# An antibody Fv against the SUMO ligase Pli1

The surface that this antibody covered on Pli1, an E3 SUMO-protein ligase from Schizosaccharomyces pombe, centred on a short helix. Prolines and leucines offered nonpolar packing, polar and charged side chains lay toward the helix's far end, and a loop rich in glycine and proline ran nearby.

Target sequence: YSRPFAPVVHSRIRFRKSPFYDILEQFNAPFVVPACVGTRNTISFSFHVTPPALSKLLNDPKQYRVYLFSTPSETIGFGNCLMEFPTPQMELRINNQVAHANYRRLKGKPGTTNPADITDLVSKYAGPPGNNVVIYYMNSTKSYSVVVCFVKVY

Starting heavy and light variable domains: VH: EVQLVESGGGLVQPGGSLRLSCAASGFTFSDYYIHWVRQAPGKGLEWVAYITPYSGYTRYADSVKGRFTISADTSKNTAYLQMNSLRAEDTAVYYCARWSYNAFDIWGQGTLVTVSS VL: DIQMTQSPSSLSASVGDRVTITCRASQSISSYVAWYQQKPGKAPKLLIYKASSLQSGVPSRFSGSRSGTDFTLTISSLQPEDFATYYCQQYDNLPYTFGQGTKVEIK

This is the structural model for those sequences.
Amino acid sequence: YSRPFAPVVHSRIRFRKSPFYDILEQFNAPFVVPACVGTRNTISFSFHVTPPALSKLLNDPKQYRVYLFSTPSETIGFGNCLMEFPTPQMELRINNQVAHANYRRLKGKPGTTNPADITDLVSKYAGPPGNNVVIYYMNSTKSYSVVVCFVKVY
Amino acid sequence: EVQLVESGGGLVQPGGSLRLSCAASGFTFSDYYIHWVRQAPGKGLEWVAYITPYSGYTRYADSVKGRFTISADTSKNTAYLQMNSLRAEDTAVYYCARWSYNAFDIWGQGTLVTVSS
Amino acid sequence: DIQMTQSPSSLSASVGDRVTITCRASQSISSYVAWYQQKPGKAPKLLIYKASSLQSGVPSRFSGSRSGTDFTLTISSLQPEDFATYYCQQYDNLPYTFGQGTKVEIK
Repeated sequence: YSRPFAPVVHSRIRFRKSPFYDILEQFNAPFVVPACVGTRNTISFSFHVTPPALSKLLNDPKQYRVYLFSTPSETIGFGNCLMEFPTPQMELRINNQVAHANYRRLKGKPGTTNPADITDLVSKYAGPPGNNVVIYYMNSTKSYSVVVCFVKVY
Repeated sequence: EVQLVESGGGLVQPGGSLRLSCAASGFTFSDYYIHWVRQAPGKGLEWVAYITPYSGYTRYADSVKGRFTISADTSKNTAYLQMNSLRAEDTAVYYCARWSYNAFDIWGQGTLVTVSS
Repeated sequence: DIQMTQSPSSLSASVGDRVTITCRASQSISSYVAWYQQKPGKAPKLLIYKASSLQSGVPSRFSGSRSGTDFTLTISSLQPEDFATYYCQQYDNLPYTFGQGTKVEIK
């Protein structure tokens, strides 16, 4: 019975632990943002906030947040993934509103980029009909996998 | 008047299939999580599944995963529970319920499903 | 999964009595608890959400409280229409789970 001939499907991404938050839930299957060099690309996906997460976001918004994470697609099977955006030349929109995040690495080192806190853009549309993510980007030399997660912050 | 009305319950043999309907009126169906909750005769309440009607996201209890499928038709304001490979332990009154962010605030009247030889 | 252990399973009381029903969560769930009333042959009816908030249209004799993982529903002066089965429900995480119920009967 041969498993090596089937593609490996990773439904979850395991990020390196942070002292500043705990990841409680991943809302979407990893969404691939393909490499794009020398041209602009636009890509989109949707997610929904689960009923218990919505309860927490609306009742306790200082403790509970929604973060968008990104990591190179080639690394998602190995665990201990580092937070890294596809390119500093990108714009993230949630429900047609611009998210404000720092897409640059500190000193160019992997794992020095914070996830995007998109809570205030999501909480307005947290229930049905769901949430839409649009990524405008250029000059990404790798494919990236993107997930939106429910987190508890400290 | 805000209401949910279930239908489609009945007697079915083990291994059989049945489709329940949950018709909504008096509110915008696609704005809410819609759940199924069941209650075996003389027993307590057990959560079964939910759907986001517009976007189609679903979650299932482990006891029904792979056998039950929840779906929705927003043009008819109706959710469905397709139940396959039914077992005796699936015998229950099935409620559909609207989840607000802190409670099941609207429940249907329930529909009885009996799984018996 | 989070278990809700409800007690007592039944009680007998007279009109005018103060009635207290308790649920214990198997882990910390903050205040993410709702309480429902169910009469025979009827669907559950929401009474209390977020441990202590009274649902619109529910009489003020119903109240809820939390102490740690213990949650309490109180009926301050039992009325004839209050004889029913009561359920707690946690909504801290999926699967949502309910207590086993407390049947309140006329003495």

All structures and outcomes here came from computation, and none was measured in an experiment. Numbering is sequential along each chain; antibody residues are marked heavy or light.

At the start, heavy Tyr33 hydrogen-bonded to the backbone of target Val49 and lay against Pro51 and Leu54. Light Tyr32 and light Asp92 met target Lys56, while heavy Arg59 formed a salt bridge with target Glu25.

## Heavy Thr52 to Ser, heavy Tyr54 to Ser, light Lys50 to Tyr

Compared with the starting design, these mutations were predicted, with some doubt, to reduce affinity. The original residues had rested on target His48, Pro129 and Asn59, respectively. The candidate could not be placed reliably, leaving its contacts unknown, and was set aside.

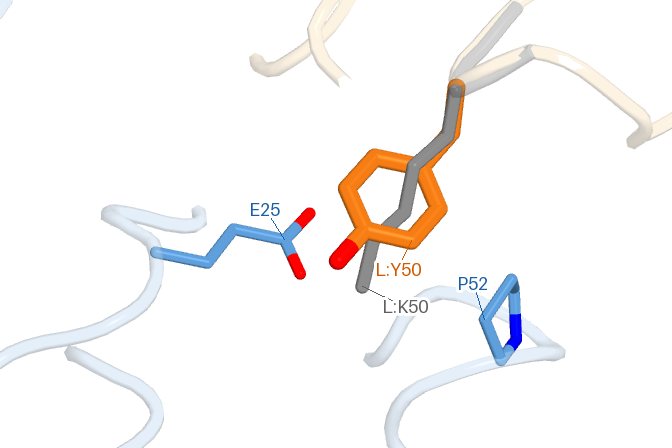
Light Lys50 to Tyr, with the old binder overlaid on the new pose: old side chain gray, new orange, and target Glu25 and Pro52 blue. In every panel, a dashed line is a polar contact in that particular model; the discussion ignores those that don't recur across predictions.

## Light Lys50 to Tyr

With this mutation alone, the candidate performed better in prediction than the starting design. Tyrosine kept lysine's packing against target Asn59 and added a hydrogen bond to Asp60, suggesting that a rigid ring tipped with a hydroxyl suited both neighbours. This became the best design so far.

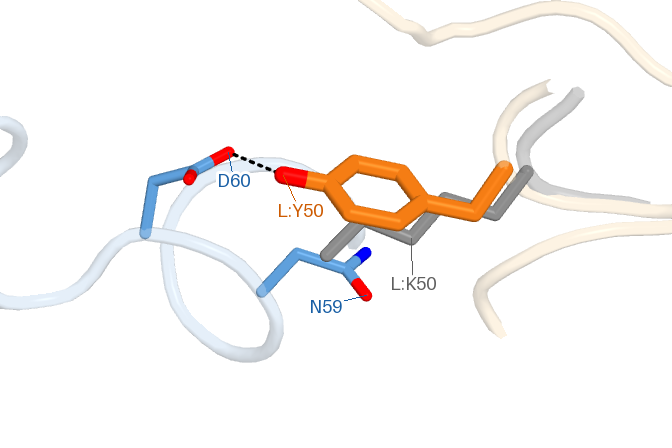
Light Lys50 to Tyr, beside target Asn59 and Asp60.

## Heavy Ile34 to Met, light Tyr50 to Lys

Carrying this pair, the antibody was expected to bind more weakly than the best design so far. Neither residue at heavy 34 made steady contact with the target. Lysine still lay against target Asn59 but lacked the bond to Asp60, a plausible cause, although an indirect effect of methionine could not be excluded.

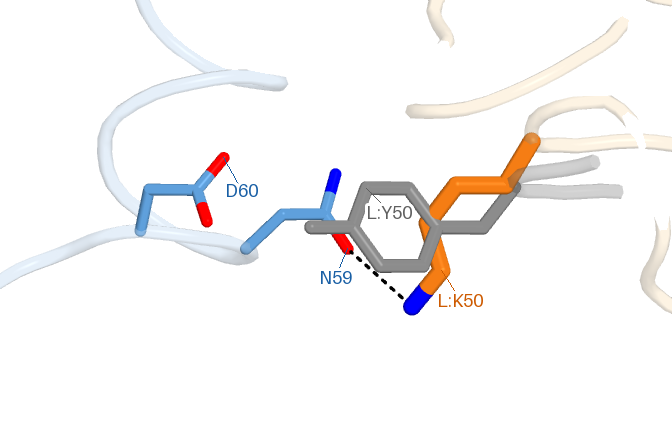
Light Tyr50 to Lys, with target Asn59 and Asp60.

## Light Tyr50 to Arg

Arginine was predicted to reduce affinity sharply relative to the best design so far. It packed against and hydrogen-bonded to target Asn59 but left Asp60 unengaged, and several heavy-chain contacts shifted. A positive charge near the aspartate was apparently not enough to replace the tyrosine, which stayed.

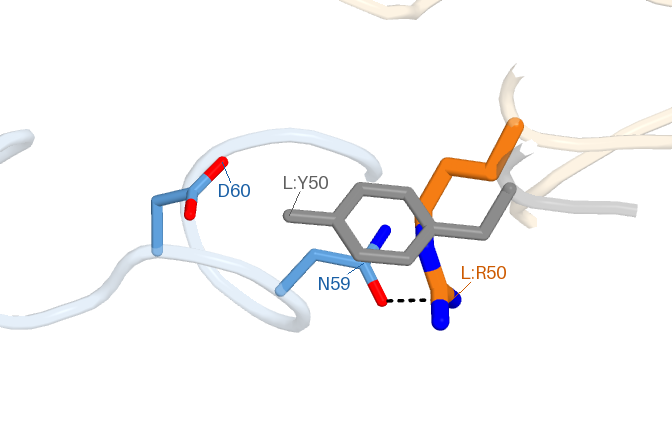
Light Tyr50 to Arg, with target Asn59 and Asp60.

## Light Tyr50 to Lys, light Asn93 to Asp, light Tyr96 to Phe

This candidate was computed to perform slightly worse than the best design so far. The bond from light 50 to target Asp60 disappeared again. Light 93 only grazed target Pro52 in either form, while light Phe96 kept the packing on Pro52 and also reached Pro51. The separate contributions could not be resolved.

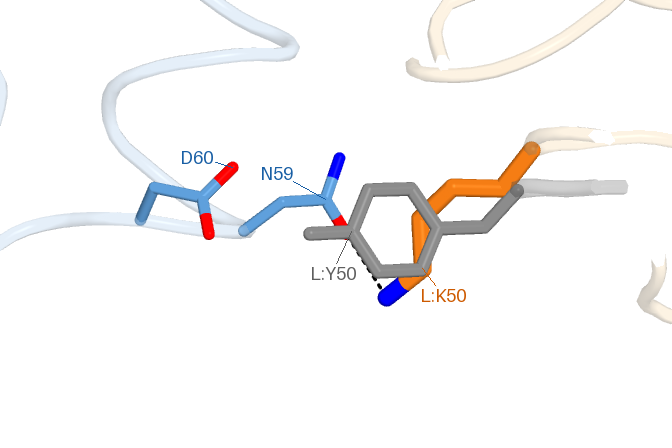
Light Tyr50 to Lys, near target Asn59 and Asp60.

## Light Ser28 to Asp, light Ser30 to Asn, light Tyr50 to Arg

With these mutations, the antibody was expected to bind about as well as the best design so far. This time arginine formed a salt bridge with target Asp60 and hydrogen-bonded to both the side chain and backbone of Asn59. Light Asn30 newly brushed target Asp60, Gln63 and Tyr64; light 28 still had no steady partner. Together, the serine replacements seemed to offset arginine's cost, but the candidate was not adopted.

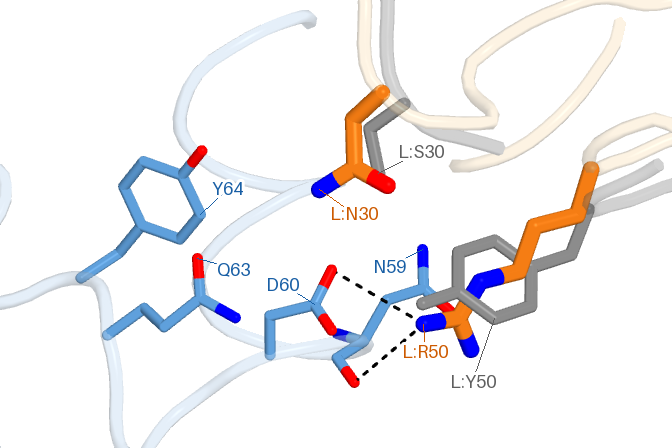
Light Tyr50 to Arg and light Ser30 to Asn, with target Asn59, Asp60, Gln63 and Tyr64.

## Heavy Ser55 to Thr, light Asn93 to Asp

This pair was predicted to enhance affinity slightly over the best design so far, and both mutations were carried forward. The contacts did not explain the gain: threonine gave up serine's hydrogen bond to the backbone of target Pro129, and light 93 still only skimmed target Pro52.

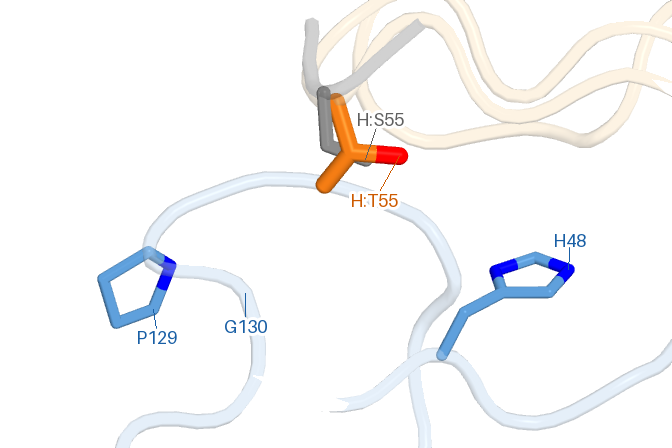
Heavy Ser55 to Thr, with target His48, Pro129 and Gly130.

## Heavy Thr55 to Ser, light Tyr50 to Lys

In prediction, this candidate fared slightly worse than the best design so far. Serine gained a hydrogen bond to the backbone of target Pro128. Lysine kept the packing on target Asn59 and replaced tyrosine's hydrogen bond to Asp60 with a salt bridge. Such exposed polar pairings may bring little because water competes for them.

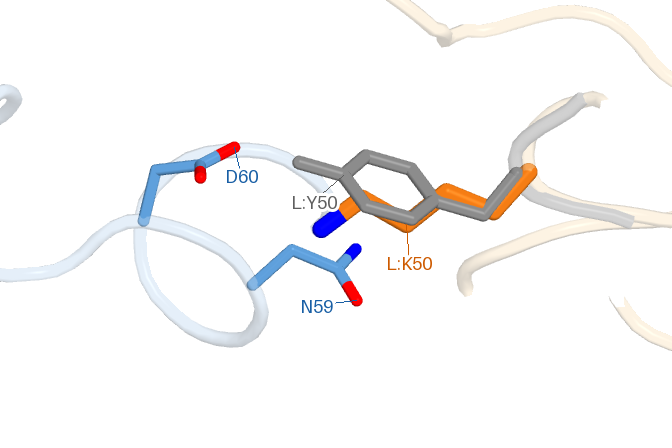
Light Tyr50 to Lys, alongside target Asn59 and Asp60.

## Heavy Tyr32 to His, heavy Thr55 to Ser, light Asp93 to Asn

Carrying these mutations, the antibody was modelled as a weaker binder than the best design so far. The new contacts were all marginal: histidine with target Ala126 and Gly127, serine with Pro129, and asparagine with Lys56. They gave no clear reason for the decline.

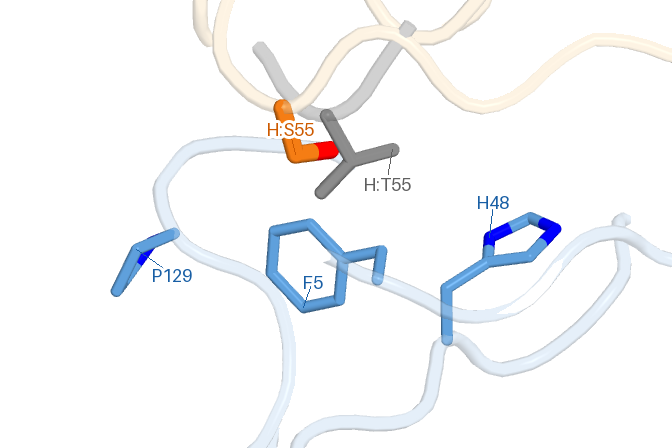
Heavy Thr55 to Ser, with target Phe5, His48 and Pro129.

## Heavy Tyr33 to Leu, light Tyr50 to Lys

These mutations were predicted to reduce affinity greatly against the best design so far, and no dependable pose emerged. Heavy Tyr33 had bonded to the backbone of target Val49 while covering Thr50, Pro51 and Leu54; leucine has neither its hydroxyl nor its flat ring. Light Tyr50 had engaged target Asn59 and Asp60. Other candidates restoring lysine there had suffered less, which implicated the leucine, although it was never tested alone.

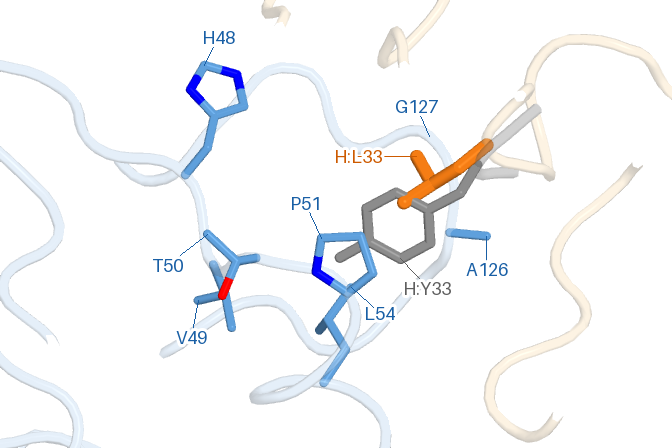
Heavy Tyr33 to Leu, with target residues including Val49, Thr50, Pro51 and Leu54.

## Light Ser30 to Asn

This candidate performed slightly better in prediction than the best design so far and replaced it. Serine had made no steady contact, whereas the longer amide just reached target Asp60 and Gln63. A loose polar fit at the rim could account for the small gain.

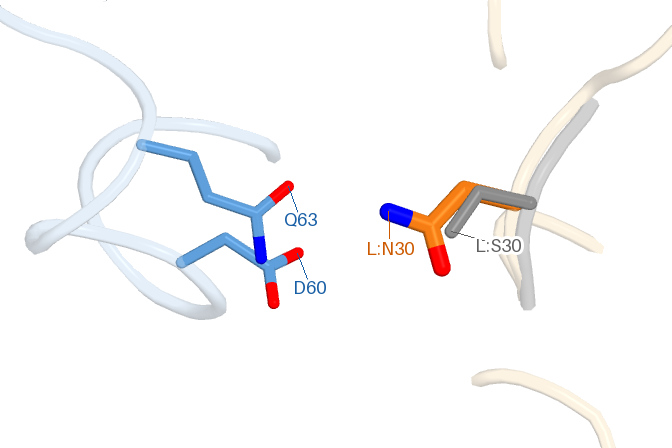
Light Ser30 to Asn, with target Asp60 and Gln63.

## Light Ser28 to Asp, light Ser31 to Asn, light Tyr50 to Arg

With this set, expected binding was about level with the best design so far, which was retained. Light 28 and 31 had no steady contacts before or after. Arginine rested on target Asn59 without tyrosine's bond to Asp60, so the contacts did not explain the tolerance. Both candidates that tolerated arginine contained light Asp28 and Asn30, hinting that its surroundings mattered.

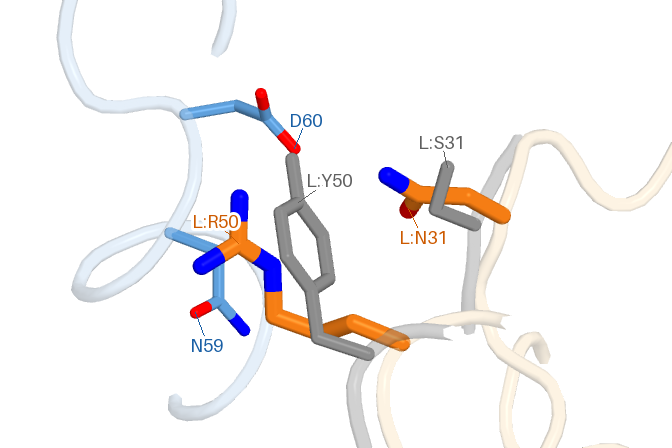
Light Tyr50 to Arg and light Ser31 to Asn, with target Asn59 and Asp60.

## Light Tyr32 to Gln

This mutation was predicted to leave affinity far below that of the best design so far. Tyrosine had packed against target Lys56 and hydrogen-bonded to Asp60; with glutamine, the antibody's placement became uncertain. Glutamine can also donate hydrogen bonds, so the ring's breadth and reach were probably what it failed to supply.

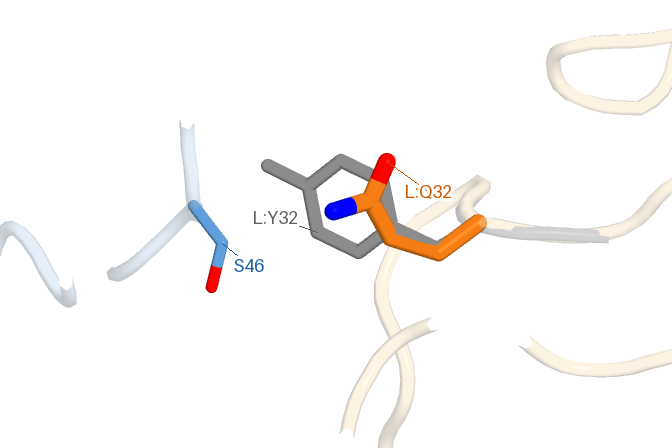
Light Tyr32 to Gln, with the old binder overlaid on the new pose and target Ser46 drawn.

## Heavy Thr55 to Val

The valine candidate was computed to perform worse than the best design so far. Threonine had lacked a steady contact, while valine grazed target Pro129 and Gly130. Neighbouring heavy Tyr54 lost its packing on target Gly127 and Pro128, and the contacts of heavy Tyr33 shifted. Valine replaces threonine's hydroxyl with a methyl, so that hydroxyl may have helped position the antibody loop.

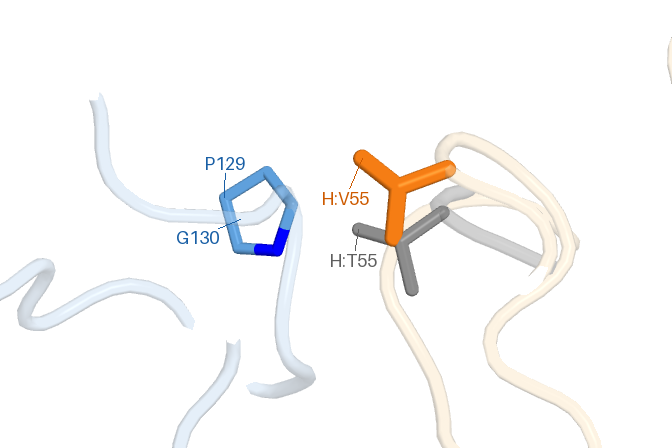
Heavy Thr55 to Val, with target Pro129 and Gly130.

## The resulting design

The best design overall combined heavy Ser55 to Thr with light Ser30 to Asn, Lys50 to Tyr and Asn93 to Asp. Its predicted binding was far better than at the start, and its interface was modelled with moderate confidence.

Final sequence: VH: EVQLVESGGGLVQPGGSLRLSCAASGFTFSDYYIHWVRQAPGKGLEWVAYITPYTGYTRYADSVKGRFTISADTSKNTAYLQMNSLRAEDTAVYYCARWSYNAFDIWGQGTLVTVSS VL: DIQMTQSPSSLSASVGDRVTITCRASQSINSYVAWYQQKPGKAPKLLIYYASSLQSGVPSRFSGSRSGTDFTLTISSLQPEDFATYYCQQYDDLPYTFGQGTKVEIK

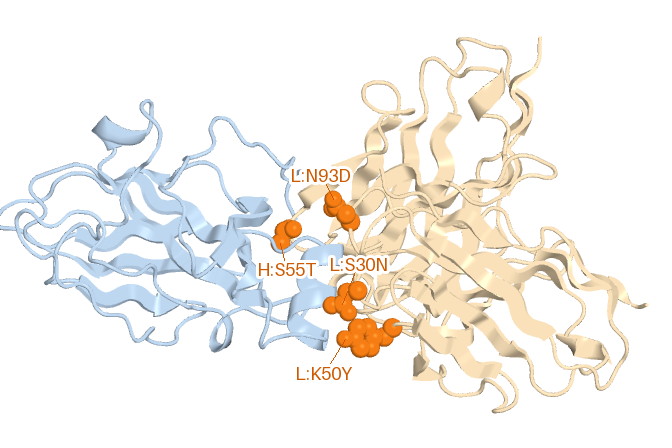
The final complex, with the target pale blue, the antibody pale orange and the mutated side chains as orange spheres.

## What Pli1 wants from a binder

The predictions favored tyrosines that both packed and hydrogen-bonded: light 32 at target Lys56 and Asp60, light 50 at target Asn59 and Asp60, and, on less direct evidence, heavy 33 at target Val49, Pro51 and Leu54. Around them, heavy Tyr54 covered the target loop from Gly127 to Gly130, and light Leu94 and Tyr96 met target Pro52. Salt bridges joined heavy Arg59 to target Glu25 and light Asp92 to target Lys56, though neither was probed by mutation.

At the rim, the predictions modestly favored asparagine at light 30, and threonine at heavy 55 together with aspartate at light 93. They argued against valine at heavy 55, against removing the rings at light 32 or heavy 33, and against relying on lysine or arginine at light 50 simply because an aspartate lay opposite.